# Mutating a minibinder against a DUF7079 family protein

The target is a DUF7079 family protein from Pseudomonadota.

Target sequence: MLPPGEDLKDRQPVWDYLQYFWMDTDPEILFPRIVNICANSKYSLDEIEQIFWNELEPAVGFNLWGIAGEWAGFEIDWLSERILKKNRFGRPLPLRQLRPHASHWWGRLKSAVSARRDSEHAGSVA

Starting binder: MSALDQFQQRLNVLKNQHETGSVENSAIVKSLYKLHKDFAAYYKKNKKKLSKAEQKQVKSLDKQMKQLLIKAKA

Predicted complex (target, then binder):
């Protein structure tokens, strides 16, 4: 997988929607769209795991939210600049037991993307 | 008209555009981020000077902006 700064065109749609797992709004409303964006991306499940844990989580997981930070998401240019500054690309995945909320959503996302891709492969065998 | 009332008026335009479908959701999202940027700058500059009623209005505006953003991106 390319470094995030060399892959912006393909990375940014994924970032723009993955961020919602770290917002104070319920991700369920956007979950089908997030699954669709991830499933249709060029990234494998292992690559999406890297983006989730080492690109999004460092950028939005520890922000101090006031009015400006209690939003239901960040504008993509701002989010991209923060990810490029904070990412842990190429590093080991963090300890998930210290991040139970994000781990819950990762588990759900992984299952849903896998199921969507398996369904699409079955339907496109012709 | 207060600054907070002006923010509410701008937000109401975006809500109507979304409700009627007269503007693309992507354009509504862009306009909403611009509105939020102006709103956040106002709040940061003035938060120590706001009355209790104004603080309530700030929280209401923030909640409404979040709700619209989610709907426009869903």
């Amino acid at each position: 997988m390319l470094p995030p700064g060399e892959d912006l065109k393909d990375r940014q749609p994924v970032w723009d929607y993955l961020q919602y797992f770290w917002m104070d709004t319920d991700p369920e409303i956007l979950f089908p769209r997030i699954v669709n964006i991830c499933a249709n991306s060029k990234y494998s499940l292992d690559e999406i795991e890297q983006i989730f844990w080492n690109e999004l989580e460092p950028a939005v997981g520890f922000n101090l939210w006031g009015i400006a930070g209690e939003w239901a998401g960040f504008e993509i240019d701002w989010l991209s600049e923060r990810i490029l500054k904070k990412n842990r690309f190429g590093r080991p995945l963090p300890l998930r037991q210290l991040r139970p909320h994000a781990s819950h959503w990762w588990g759900r996302l992984k299952s849903a993307v896998s199921a969507r891709r398996d369904s699409e492969h079955a339907g496109s065998v012709a | 008209m207060s600054a907070l009332d002006q923010f509410q008026q701008r937000l109401n335009v975006l809500k109507n555009q979304h409700e009627t479908g007269s503007v693309e959701n992507s354009a509504i999202v862009k306009s909403l981020y611009k509105l939020h940027k102006d709103f956040a700058a106002y709040y940061k500059k003035n938060k120590k000077k706001l009355s209790k009623a104004e603080q309530k209005q700030v929280k209401s505006l923030d909640k409404q902006m979040k709700q619209l953003l989610i709907k426009a991106k869903a």

Every structure and outcome here is a computed prediction, untested by experiment.

## Y33M/K73N/A74Q

Problem: The starting binder, our first template, has no reliable placement on the target, so its contacts are unknown. What happens with Y33M in helix 2 and K73N/A74Q at the C-terminus?

Solution: The mutant ranks worse. It too is unplaced, leaving no contacts to explain why.

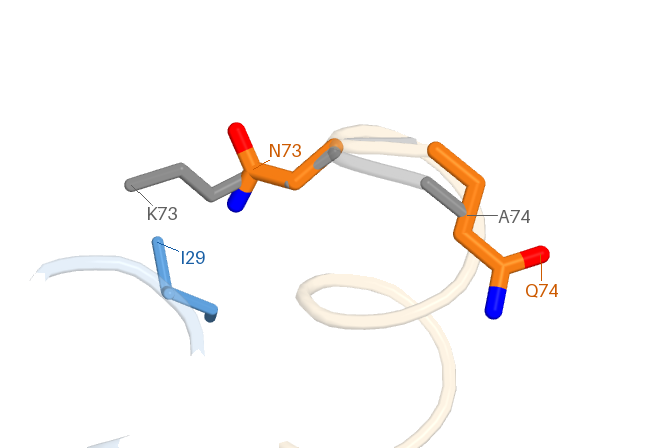
K73N/A74Q near target Ile29, with the old binder laid onto the new pose (old side chains gray, new orange, target blue). The close-ups each come from a single predicted structure, whose polar contacts are dashed; the text counts only contacts that most of the models share.

## Y33H/Q55R/K73Y

Problem: Still without known contacts, how does the template respond to Y33H in helix 2 and Q55R/K73Y in helix 3?

Solution: The calculation disfavors the mutant. Its placement stays uncertain, as does the cause.

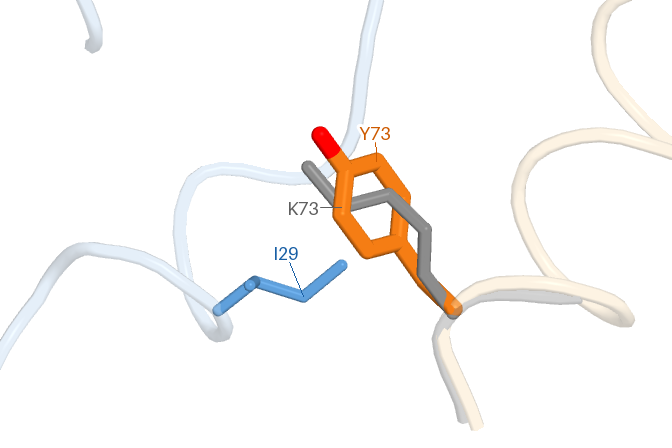
K73Y near target Ile29, with the old binder laid onto the new pose.

## H36V/Q67E

Problem: H36V puts a small hydrophobic residue in helix 2, and Q67E adds an acid to helix 3. Neither old residue has a known partner. What follows?

Solution: The modelled interface improves greatly, and this becomes the template. The binder now has a defined position, yet its Val36 makes no lasting contact and Glu67 only grazes target Thr25. The benefit may be indirect.

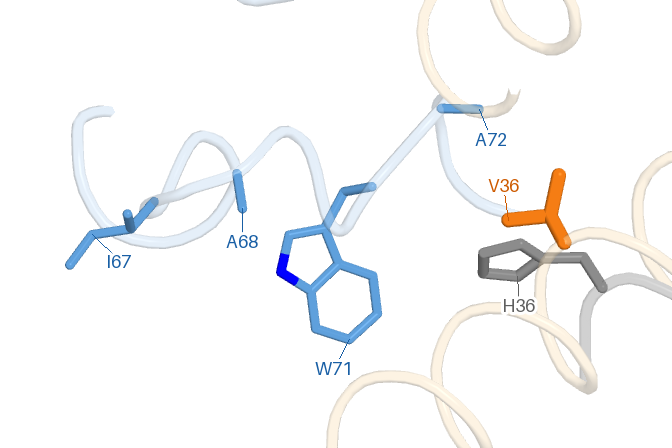
H36V with target Ile67, Ala68, Trp71 and Ala72.

## A40V/K73Q

Problem: Binder Ala40 has no regular partner. Lys73 forms a salt bridge with target Asp16 and lies against target Tyr17 and Tyr20, hydrogen bonding to both. What does A40V/K73Q do?

Solution: Predicted affinity falls sharply, and the binder loses its defined position. Neutral glutamine cannot keep the salt bridge, a plausible cause, although valine's bulk may contribute.

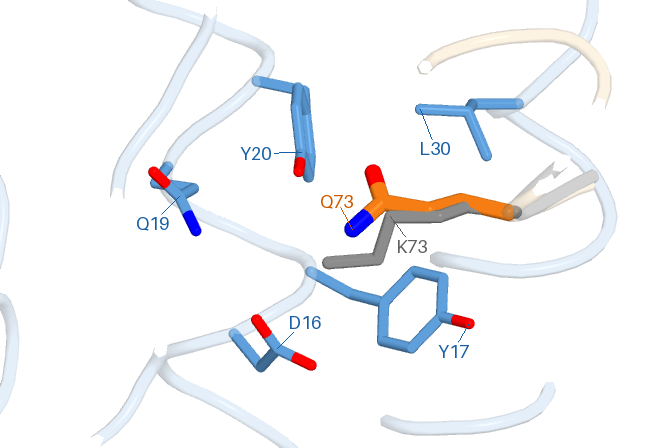
K73Q laid onto the template's pose, near target Asp16, Tyr17 and Tyr20.

## K66I/I70L

Problem: In helix 3, Lys66 pairs with target Asp24 and touches target Met23, Thr25 and Trp71. Binder Ile70 meets target Met23, Thr25 and Ile29. How does K66I/I70L fare?

Solution: It ranks far worse and cannot be placed reliably. The lost charge, the altered branching at position 70, or both may spoil the fit.

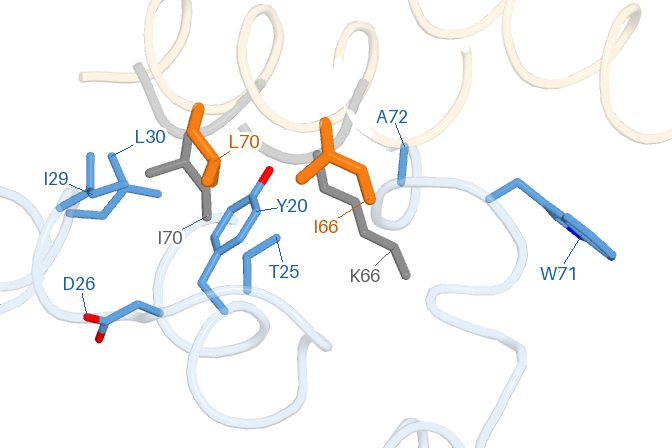
K66I/I70L with target Thr25, Ile29, Leu30 and Trp71.

## K15E/M65R/K73R

Problem: Binder Lys15 and Met65 lack persistent contacts, while Lys73 holds target Asp16, Tyr17 and Tyr20. What comes of K15E/M65R/K73R?

Solution: Predicted affinity is about unchanged, so the template stays. Binder Arg65 reaches target Trp71, Glu15 remains unengaged, and Arg73 keeps lysine's partners, presumably because it too is long and positive.

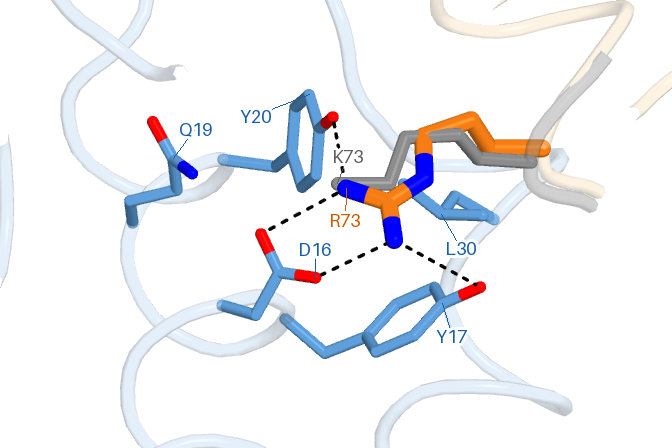
K73R with target Asp16, Tyr17 and Tyr20.

## S26E/V36Q/K73R

Problem: Ser26 and Val36 in helix 2 have no steady partners, and Lys73 engages the same target aspartate and tyrosines. Where does S26E/V36Q/K73R rank?

Solution: It ranks better and becomes the template. Binder Gln36 touches target Ala72, Arg73 preserves the salt bridge, and Glu26 stays free. Binder Ala40 gains target Gly69, while binder Tyr33 loses a hydrogen bond to target Phe74's backbone. Glutamine's reach may help, but its effect is not isolated.

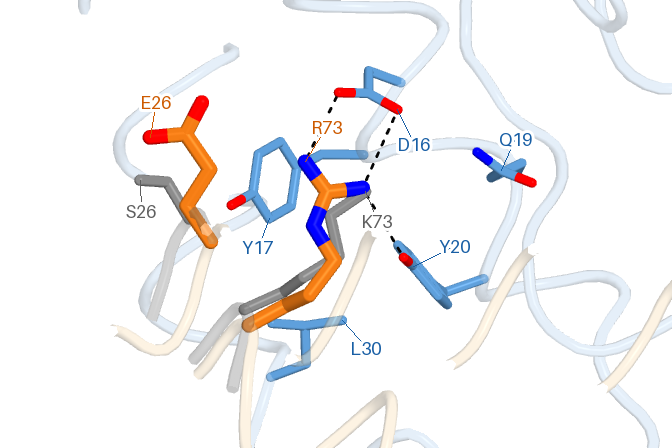
S26E/K73R, with target Asp16, Tyr17 and Tyr20 drawn.

## K15E/N25S/M65R

Problem: Binder Lys15, Asn25 and Met65, one in each helix, make no sustained target contact. Does K15E/N25S/M65R matter?

Solution: The mutant is predicted to strengthen binding and becomes the template. Binder Glu15 and Ser25 remain unengaged, but Arg65 hydrogen bonds to the backbone of target Glu70 and Ala72.

The pose shifts. Binder Ala40 trades target Gly69 for Trp71, and binder Lys66 bonds to that glycine's backbone. Binder Asp62 leaves target Ile67 and the like-charged Asp24 for target Glu70. New backbone bonds and perhaps eased repulsion could explain the gain. K15E/M65R appeared earlier without benefit, so context seems to matter.

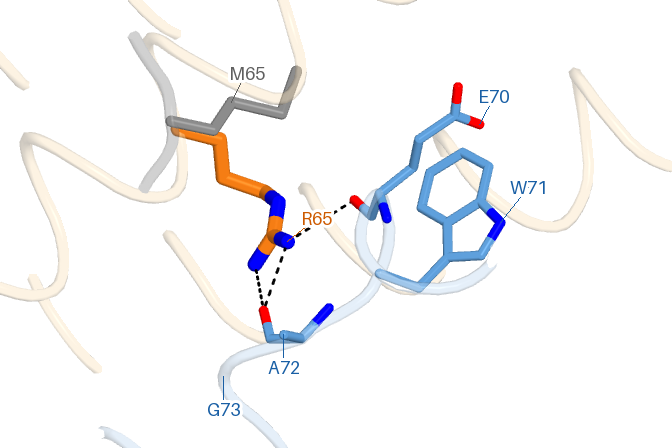
M65R with target Glu70, Trp71, Ala72 and Gly73.

## F39G/Y43L/R73M

Problem: Phe39 and Tyr43 in helix 2 rest against target Trp71. Binder Arg73 engages target Asp16, Tyr17, Tyr20 and, through its backbone, Arg33. What does F39G/Y43L/R73M bring?

Solution: The modelled interface deteriorates severely, leaving no dependable pose. Two rings and a salt bridge go together, and glycine may loosen the helix, so the causes cannot be separated.

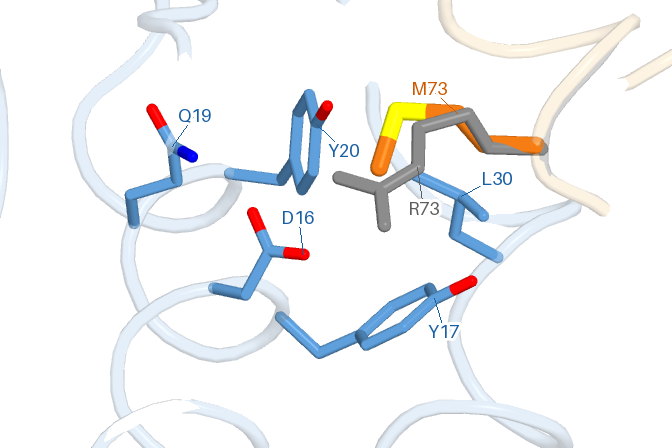
R73M laid onto the template's pose, near target Asp16, Tyr17 and Tyr20.

## Y33H/F39W/R73I

Problem: Binder Tyr33 leans on target Phe74 and Glu75, Phe39 on target Trp71, and Arg73 pairs with target Asp16. How does Y33H/F39W/R73I compare?

Solution: It is strongly disfavored by the calculation, and placement becomes uncertain. Isoleucine lacks arginine's charge and reach, a likely cost, though either changed ring could also fit poorly.

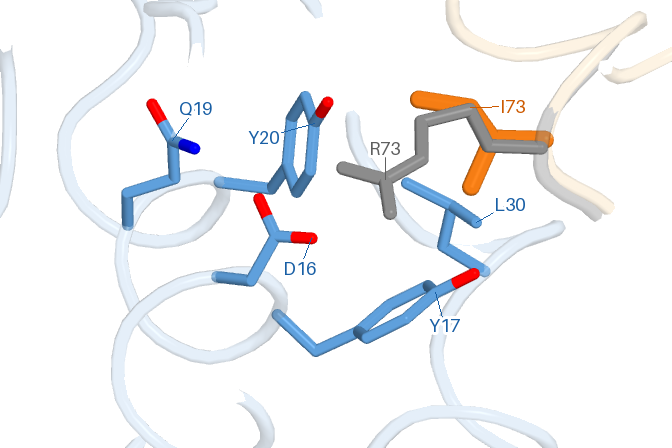
R73I laid onto the template's pose, beside target Asp16, Tyr17 and Tyr20.

## Q36F/R65L

Problem: Binder Gln36 hydrogen bonds to the target backbone at Trp71, and binder Arg65 does so at Glu70 and Ala72. What if Q36F/R65L makes both hydrophobic?

Solution: Predicted affinity falls steeply, with no clear binding mode. Neither new side chain can donate a hydrogen bond, which this stretch of target backbone appears to reward.

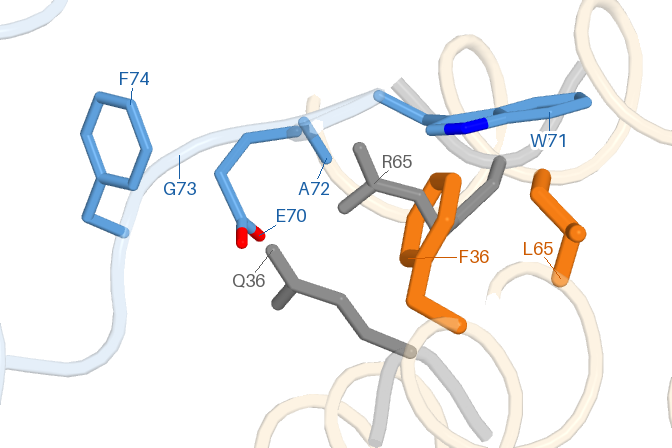
Q36F/R65L with target Glu70 through Phe74.

## F39L/E67P/L69F

Problem: Binder Phe39 meets target Trp71, Glu67 brushes target Thr25, and Leu69 sits against target Tyr20 and Gly73. What results from F39L/E67P/L69F?

Solution: The mutant ranks far worse and has no settled pose. Proline may disrupt helix 3, phenylalanine may crowd its neighbors, and leucine may cover the tryptophan less well.

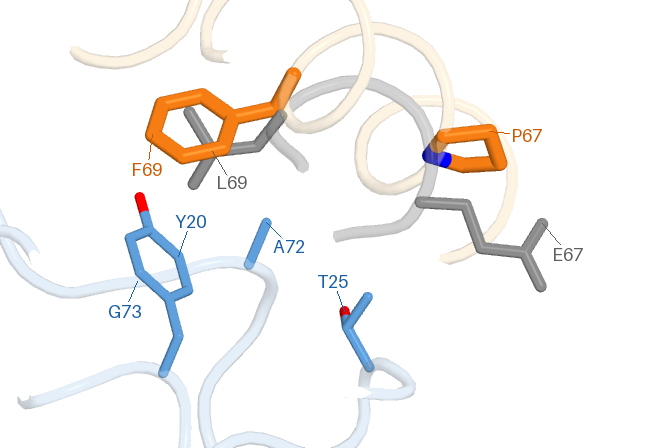
E67P/L69F with target Tyr20, Thr25, Ala72 and Gly73.

## Y33H/K37E/I70F

Problem: Binder Tyr33 contacts target Phe74 and Glu75, and binder Lys37 skims that glutamate. Ile70 nestles among target Met23, Thr25 and Leu30. What should we expect from Y33H/K37E/I70F?

Solution: It is predicted to weaken binding greatly, and the pose becomes unreliable. Phenylalanine may be too large for isoleucine's niche, and the new acid may repel target Glu75. Y33H could also contribute.

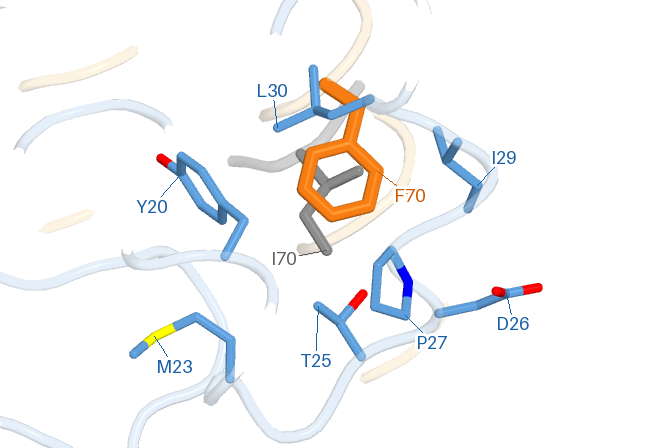
I70F with target Met23, Thr25, Ile29 and Leu30.

## Q36E/R73A

Problem: Binder Gln36 bonds to target Trp71's backbone, while Arg73 spans target Asp16, Tyr17 and Tyr20. Which way does Q36E/R73A go?

Solution: The modelled interface deteriorates markedly, with no trustworthy placement. Alanine removes the charge and most of the side chain, and glutamate lacks glutamine's hydrogen bond donor. Either loss could be responsible.

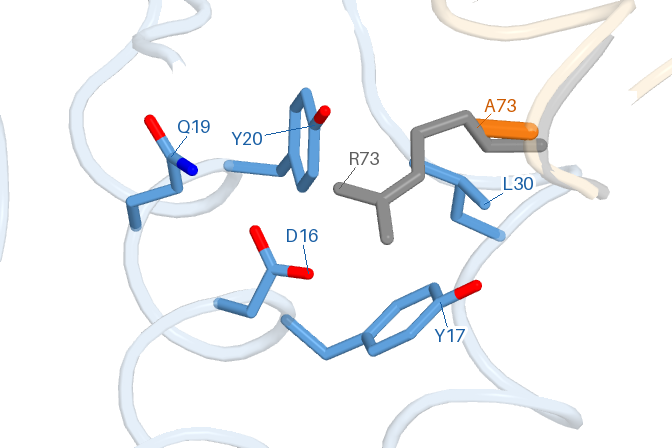
R73A laid onto the template's pose, near target Asp16, Tyr17 and Tyr20.

## R65H/A74I

Problem: Binder Arg65 bonds to the backbone of target Glu70 and Ala72. The binder's terminal Ala74 touches target Ile29, and its backbone bonds to target Arg33. What does R65H/A74I change?

Solution: Predicted affinity falls sharply, although a pose survives. Binder Ile74 keeps alanine's contacts, but His65 hardly reaches target Ala72. Binder Gln36 and Lys66 lose their bonds to the target backbone, and Lys66 also leaves target Met23. New contacts, from binder Tyr33 to target Tyr20 and Gly73 and from binder Leu69 to target Ala72, do not compensate. Histidine is probably too short to sustain the hydrogen bond network.

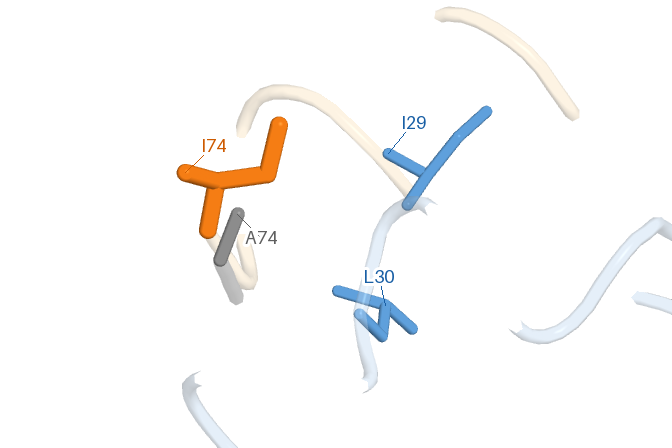
A74I with target Ile29 and Leu30.

## Y33D/R65Y

Problem: Binder Tyr33 lies along target Phe74 and Glu75, and Arg65 holds the target backbone at Glu70 and Ala72. How does Y33D/R65Y perform?

Solution: The calculation heavily disfavors it and finds no convincing pose. Aspartate probably sacrifices packing and repels target Glu75, while tyrosine is unlikely to reproduce arginine's bonds.

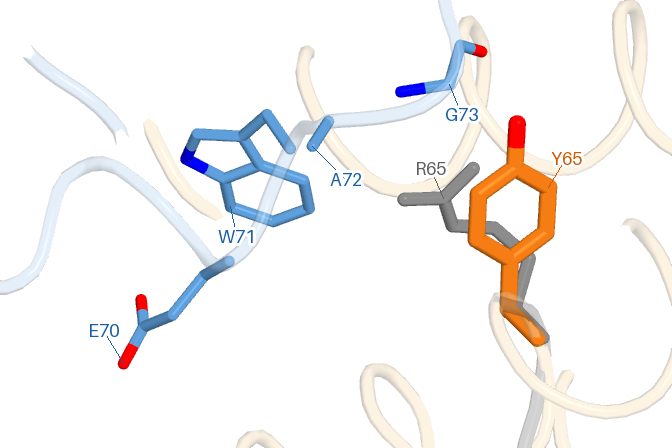
R65Y laid onto the template's pose, near target Glu70 through Gly73.

## What this target wants from a binder

The best design comes from H36V/Q67E, then S26E/V36Q/K73R, then K15E/N25S/M65R. It ranks far better than the start and has a confidently predicted interface.

Final binder: MSALDQFQQRLNVLENQHETGSVESEAIVKSLYKLQKDFAAYYKKNKKKLSKAEQKQVKSLDKQRKELLIKARA

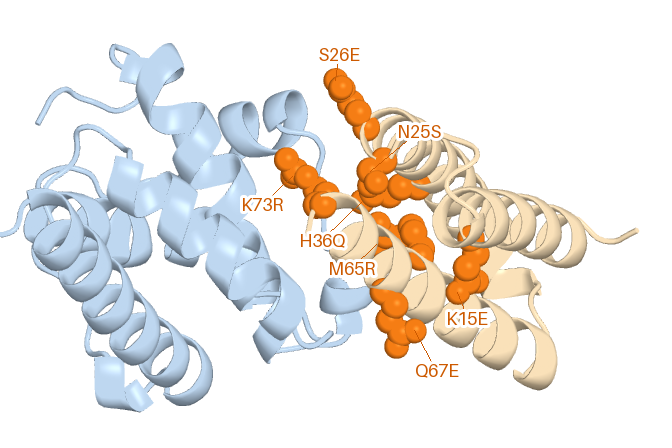
The final complex, with the target pale blue, the binder pale orange and side chains that differ from the start as orange spheres.

On binder helix 3, the predictions favor long, positive side chains: arginine or lysine at 73 for target Asp16, Tyr17 and Tyr20, lysine at 66 for target Asp24, and arginine at 65 for the backbone of target Glu70 and Ala72. Between them, the binder's aliphatic Leu69 covers target Tyr20 and Gly73, and its Ile70 fits against target Met23, Thr25 and Leu30.

On helix 2, the favored design surrounds target Trp71 with aromatic Phe39 and Tyr43, small Ala40 and a hydrogen bonding Gln36. Binder Tyr33 lies against target Phe74 and Glu75.

The predictions disfavor mutants that remove the positive charge at binder positions 65, 66 or 73, put rings at 69 or 70, place acids near target Glu75, or insert proline into helix 3. Because every mutant combines mutations, these preferences for single positions remain inferences.